# Substitutions in a minibinder against a bacterial bleomycin resistance protein

The surface that the binder covers on this bacterial bleomycin resistance protein is built largely from loops, where phenylalanines and prolines lie among charged side chains and accessible backbone groups. The binder is a helical minibinder of 67 residues. All structures and outcomes described here are computed predictions, not laboratory measurements.

Target sequence: MTETFTAVPILRIFDEATALAFYRDFLGFVIDWRHQTGDQGPVYLQISRNGMRLHLTGHHGDCTPGSTVFVAATGLAAYHADLTAKDYPFNRPGLEPAPWGGMVMEVTDPFANRLRFWEEETQK

Starting binder sequence: GYKEDFEKEFKEYIDKYDDKDLYKLERKGFEIVKKYVKSYEGGLNYKQQLELMAILIELVEEYEANN

Backbone model:
Amino acid sequence: MTETFTAVPILRIFDEATALAFYRDFLGFVIDWRHQTGDQGPVYLQISRNGMRLHLTGHHGDCTPGSTVFVAATGLAAYHADLTAKDYPFNRPGLEPAPWGGMVMEVTDPFANRLRFWEEETQK
Amino acid sequence: GYKEDFEKEFKEYIDKYDDKDLYKLERKGFEIVKKYVKSYEGGLNYKQQLELMAILIELVEEYEANN
Repeated sequence: MTETFTAVPILRIFDEATALAFYRDFLGFVIDWRHQTGDQGPVYLQISRNGMRLHLTGHHGDCTPGSTVFVAATGLAAYHADLTAKDYPFNRPGLEPAPWGGMVMEVTDPFANRLRFWEEETQK
Repeated sequence: GYKEDFEKEFKEYIDKYDDKDLYKLERKGFEIVKKYVKSYEGGLNYKQQLELMAILIELVEEYEANN
């Protein structure tokens, strides 16, 4: 069997409730599983949406805060419309043409992590 | 303004902090960020919240480097 690798980005969070308001309630991710060190320690979560998986970590040493994840997407206009229809208190993302083609929507979470969604140009 | 006041408040907490648990320090820092966002002179917007996050991260990195 040839090796198969699947990358899962790990993003640093500083508060679980704040992270879930952004990722679950705003962006529409689901929580796949959750682990917490003891009763009061840092959490570590896997979240997912439509084939994209991320880990969210409260552990100080797992990664540098403020990371960016590039996300190749389809249906981005509809997703942007869904997000725009929500009355979420965080920065509302724009949907803009990319200089290299296609459309880009970048969202910034409450901890300065960014998801940069890009949909390839399909019209001729 | 709010950046100077936050930095001063969190530095004062850090100066008294005598633990090796960086998770607890970061939780306290973010607790202060949320307080400022909610209540500092009528509240802060999202851009201002992210500016405070950058300061929080920098101060914890400085603490880790010195302890």

In the starting design, binder helix 2 meets target R12, F14, D15, T18, H60, F111 and the stretch from Q40 to P42. Helix 3 shares target F14, H60 and F111, and also reaches P65, F90, N91 and the rest of the segment from T108 to A112. Each trial is compared with the reference, the best design so far, which at first is the starting design.

Trial 1. E to W at position 26, in binder helix 2, scores below the reference. The glutamate forms a salt bridge with target R12 and a hydrogen bond with H60. Tryptophan rests against target R12, F14 and P65 but makes neither polar link, and its bulk seems a poor exchange for them.

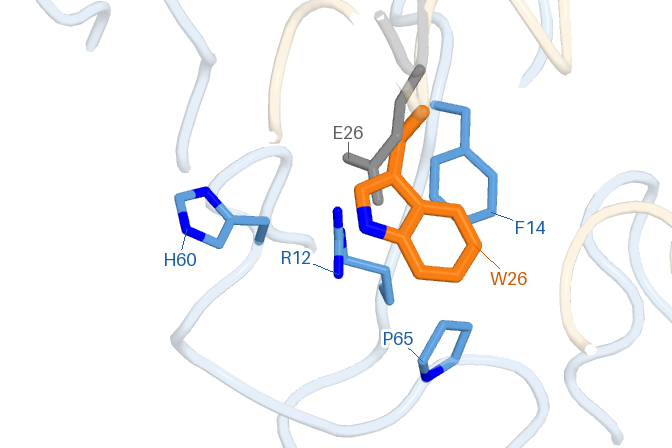
E to W at position 26, with the old side chain in gray, the new one in orange, and target R12, F14, H60 and P65 in blue. In every panel, a dashed line is a polar contact in that particular model; the discussion ignores those that don't recur across predictions.

Trial 2. With F to E at position 30, in helix 2, the modelled interface deteriorates sharply. The phenylalanine lies against target F14, D15, T18 and F111, whereas the variant cannot be placed reliably on the target. Losing aromatic packing and bringing a negative charge near target D15 may both contribute.

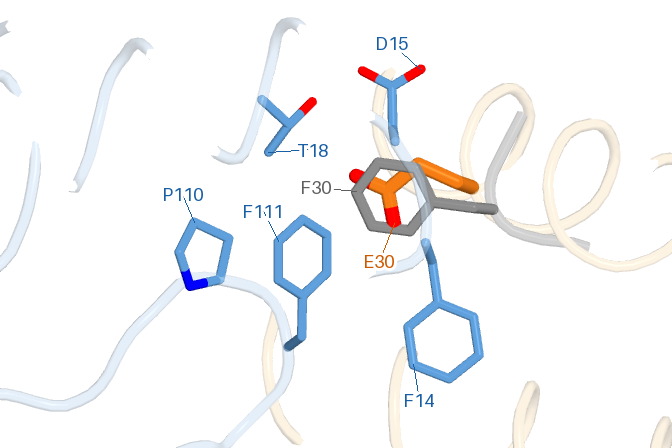
F to E at position 30, with target F14, D15, T18 and F111.

Trial 3. F to V at position 30, Y to F at position 46 and L to K at position 50 together score below the reference. Valine keeps target F14 and D15 but loses T18 and F111. In helix 3, binder F46 lacks the hydroxyl and the hydrogen bonds to the target backbone at T108 and D109, while K50 only grazes a surface where leucine sits snugly. Any of these losses could be responsible.

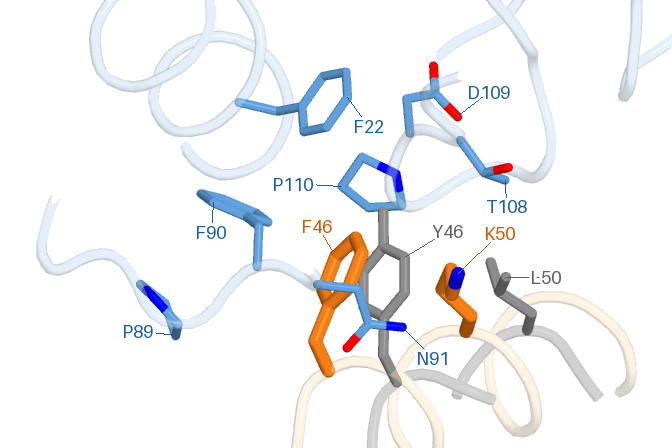
Y to F at position 46 and L to K at position 50, with target F90, N91 and T108 to P110.

Trial 4. Y to N at position 46 scores about level with the reference and is not kept. Asparagine gives up the backbone hydrogen bonds to target T108 and D109, but stays against F90 and N91 and gains a hydrogen bond to N91. The new bond may offset the loss.

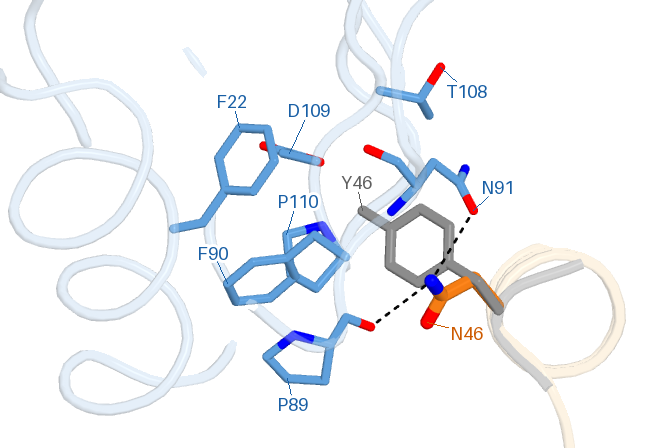
Y to N at position 46, beside target F90, N91, T108 and D109.

Trial 5. Q to Y at position 49, in helix 3, is expected to hurt severely. The glutamine donates a hydrogen bond to the backbone of target P110. The tyrosine variant has no dependable predicted arrangement on the target, so there are no new contacts to explain the drop.

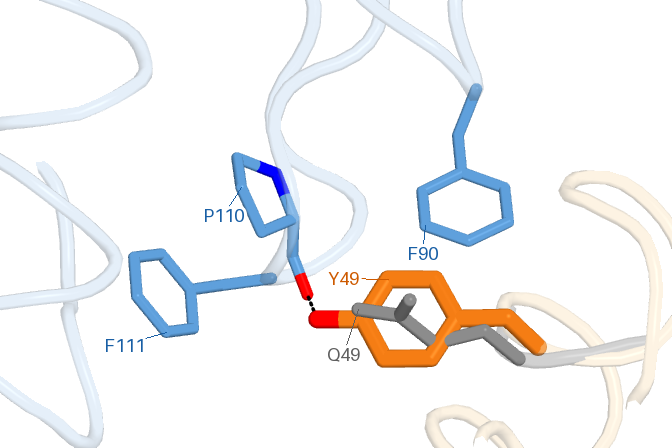
Q to Y at position 49, with target F90, P110 and F111.

Trial 6. Y to I at position 46, L to I at position 50 and L to I at position 56, all in helix 3, score below the reference. Binder I46 retains only target T108, I50 lies against G66 and A112, and I56 still meets F14. The binder shifts, and its Y23 loses a hydrogen bond to the backbone of target G41. Isoleucine branches close to the backbone and may fit this helix face less well, though the individual effects are unresolved.

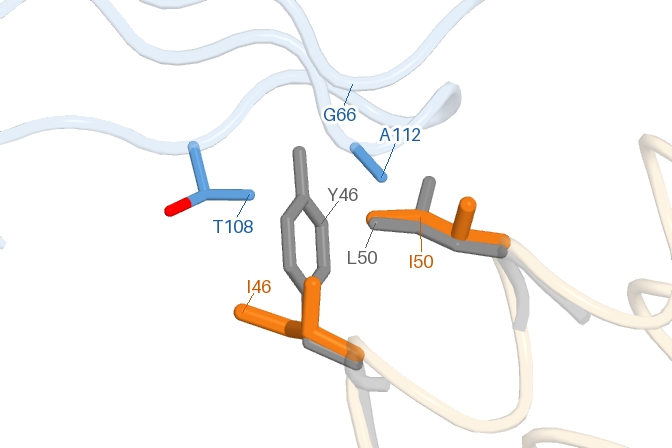
Y to I at position 46 and L to I at position 50, with target G66, T108 and A112 and the old binder overlaid on the new pose.

Trial 7. With L to M at position 22, in helix 2, the modelled interface improves. Both side chains lean on target H60, so the contacts offer no clear reason. The flexible, unbranched methionine may simply fit the histidine ring better. M22 is carried forward into the reference.

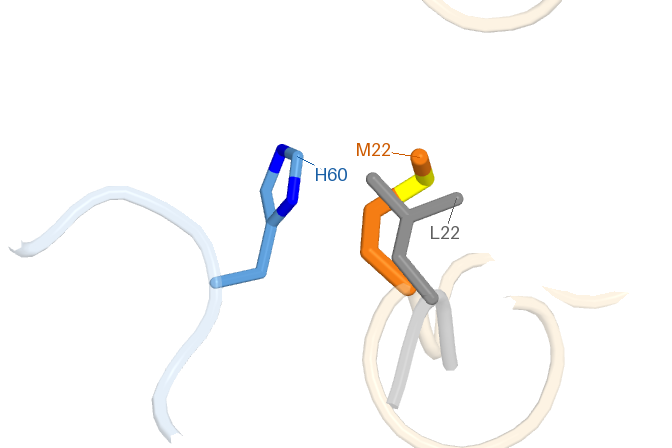
L to M at position 22, beside target H60.

Trial 8. Q to H at position 49 scores above the reference. Histidine preserves the hydrogen bond to the backbone of target P110 and also packs against that proline, although binder L50 loses its own contact there. Combining a hydrogen bond with ring packing plausibly accounts for the gain. H49 joins M22 in the reference.

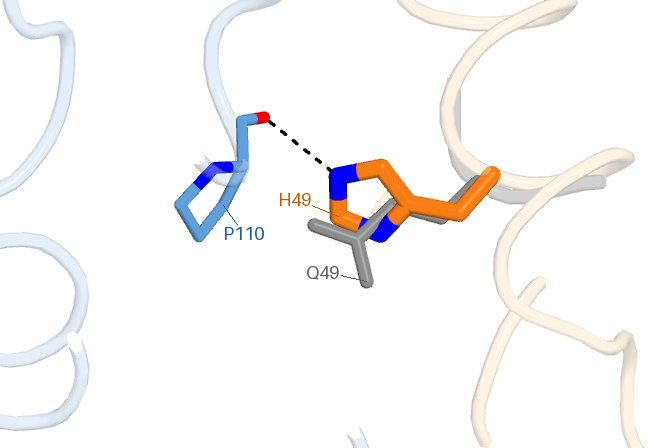
Q to H at position 49, beside target P110.

Trial 9. F to K at position 30 scores far below the reference, and no trustworthy placement of the binder emerges. Lysine could in principle pair with target D15, yet it fails as glutamate does. This suggests that the position needs nonpolar packing against target F14 and F111, which neither charge replaces.

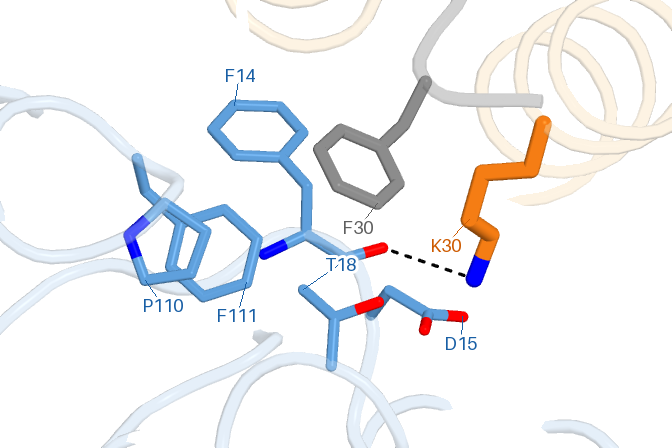
F to K at position 30, with target F14, D15, T18 and F111.

Trial 10. F to K at position 30, Y to N at position 46 and I to M at position 57 are together expected to hurt greatly. The complex is too uncertain to assign contacts, including whether binder M57 keeps the isoleucine's contact with target P65. K30 alone produces a similar collapse and is probably sufficient here; the other substitutions do not rescue it.

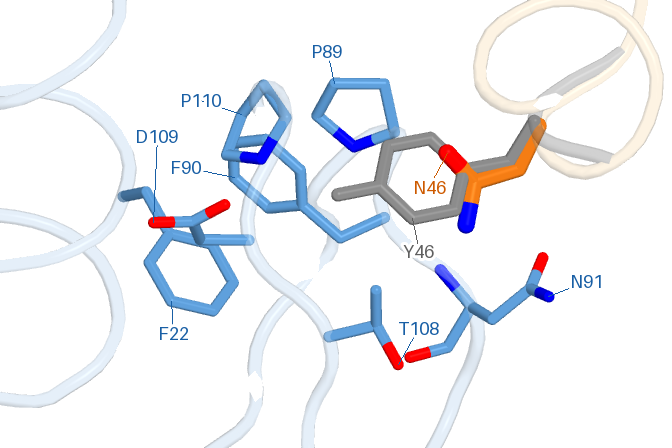
Y to N at position 46, with target F90, N91 and T108 to P110 and the variant overlaid on the earlier design's pose.

Trial 11. With E to P at position 26, I to L at position 32 and H to F at position 49, the modelled interface deteriorates greatly. Proline loses the links to target R12 and H60 and may distort helix 2. Binder F49 still touches target P110 but cannot hydrogen bond through its side chain, and position 32 has no stable target contact before or after. The damage cannot be assigned to one substitution.

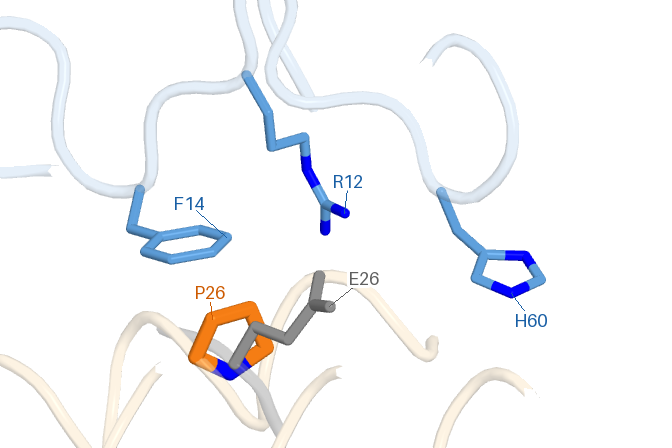
E to P at position 26, with target R12, F14 and H60.

Trial 12. D to E at position 18 is expected to make little difference, and the reference stands. The position lies in a binder loop, where neither residue holds a lasting contact with the target, and the negative charge is conserved.

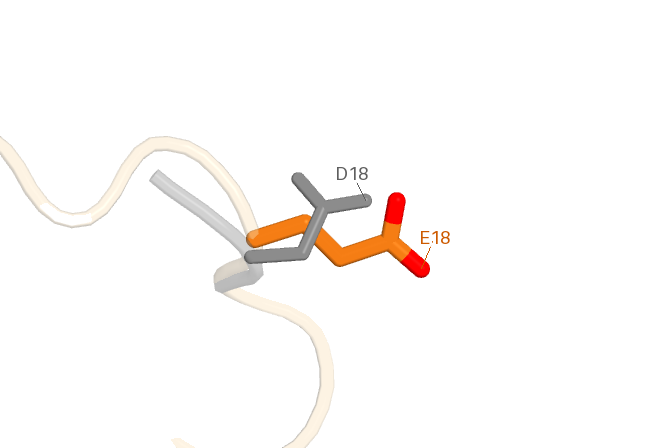
D to E at position 18, with no target residue near enough to draw.

Trial 13. D to E at position 18, S to T at position 39 and L to F at position 56 together score above the reference. Only position 56 steadily touches the target, meeting F14 before and after, and contact between aromatic rings could explain the gain. E18 is neutral alone, but an indirect effect of T39 in helix 2 cannot be excluded. All three are carried forward.

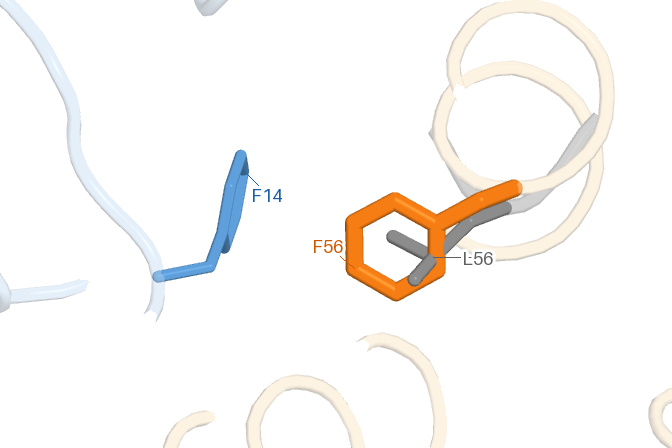
L to F at position 56, beside target F14.

Trial 14. M to Q at position 53, in helix 3, scores about the same as the reference and is not adopted. Methionine contacts target F14 and F111. Glutamine leaves F14 but stays against F111 and hydrogen bonds to its backbone, while binder I57 picks up target F14. These changes appear to balance.

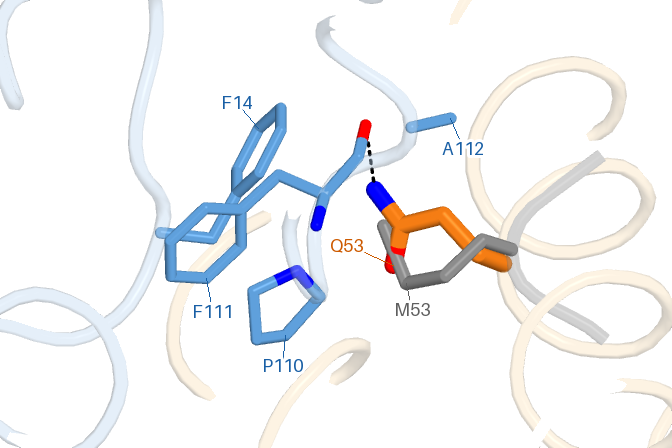
M to Q at position 53, with target F14, P110, F111 and A112.

Trial 15. Y to T at position 23, E to I at position 26 and E to S at position 64 score far below the reference. Binder T23 loses the hydrogen bond to the backbone of target G41, and I26 loses the salt bridge to R12 and the hydrogen bond to H60. Binder S64 still bonds to target H60. Packing persists at all three positions, which points to the lost polar links without singling one out.

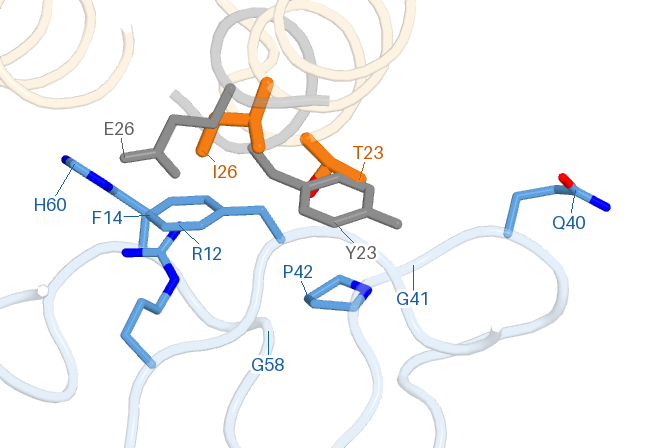
E to I at position 26 and Y to T at position 23, with target R12, F14, G41, P42 and H60.

Trial 16. I to V at position 57, in helix 3, is expected neither to help nor to hurt. The smaller valine still reaches target P65, so the extra carbon of isoleucine seems dispensable. The reference keeps I57.

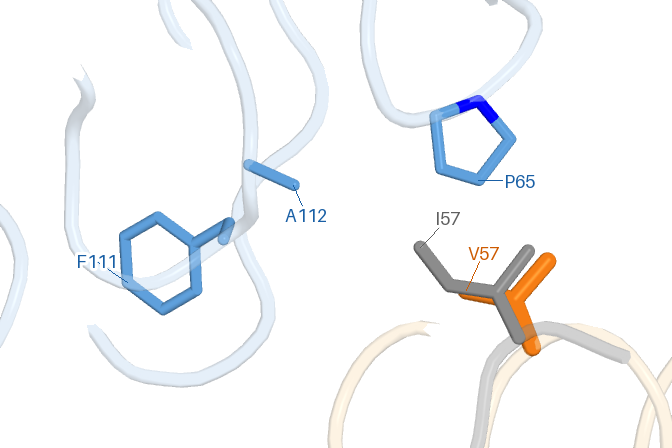
I to V at position 57, with target P65, F111 and A112.

Trial 17. K to R at position 47, in helix 3, scores on a par with the reference and is not retained. Both positively charged residues merely brush target N91. Binder R27 loses its hydrogen bond to the backbone of target Q40 at no evident cost.

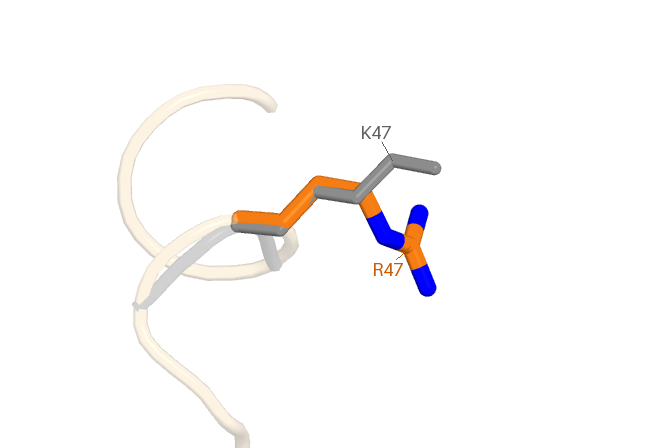
K to R at position 47, with no target residue close enough to show.

Trial 18. H to W at position 49 scores roughly level with the reference, so H49 stays. Tryptophan maintains both the packing and the backbone hydrogen bond at target P110, and also reaches T18. Bulk alone is therefore unlikely to explain the tyrosine result, although that comes from an earlier reference. Glutamine, histidine and tryptophan share a side-chain NH donor, which may be what matters.

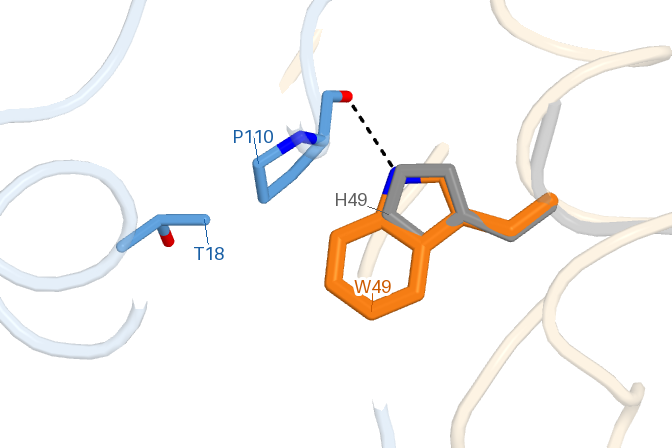
H to W at position 49, with target T18 and P110.

The best design overall comes from trial 13 and carries E18, M22, T39, H49 and F56. It scores far above the starting design, and its interface is predicted with confidence.

Final binder sequence: GYKEDFEKEFKEYIDKYEDKDMYKLERKGFEIVKKYVKTYEGGLNYKQHLELMAIFIELVEEYEANN

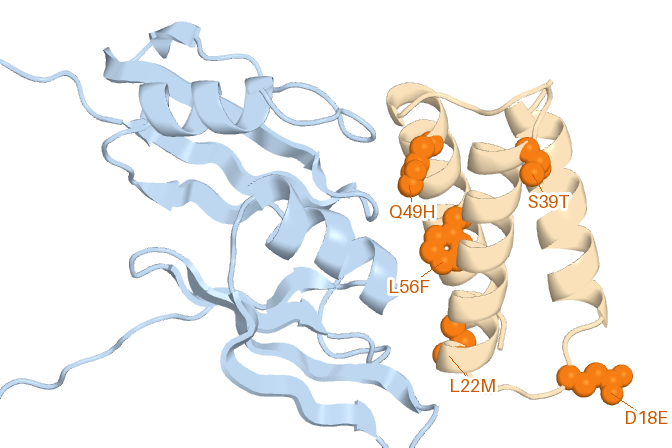
The final complex, with the target in pale blue, the binder in pale orange and the side chains that differ from the start as orange spheres.

The predictions favor a binder that covers target F14 and F111 with nonpolar side chains and surrounds them with specific polar links. Binder F30 is the clearest requirement, and F56 adds a second ring against target F14, although its benefit is seen only in combination. Position 26 favors glutamate, which engages target R12 and H60, and position 22 favors methionine over leucine. Position 49 suits an NH donor to the backbone of target P110, preferably on a ring, as in histidine or tryptophan. Binder Y23 is worth keeping for its bond to target G41, though it is never changed alone.

There is more latitude elsewhere: binder N46, Q53 and V57 are each tolerated, as are conservative substitutions at positions 18 and 47. The predictions argue against a charge of either sign at position 30, tyrosine at position 49, and nonpolar replacements for E26. Less certainly, they also disfavor residues at position 46 whose side chains cannot form a hydrogen bond.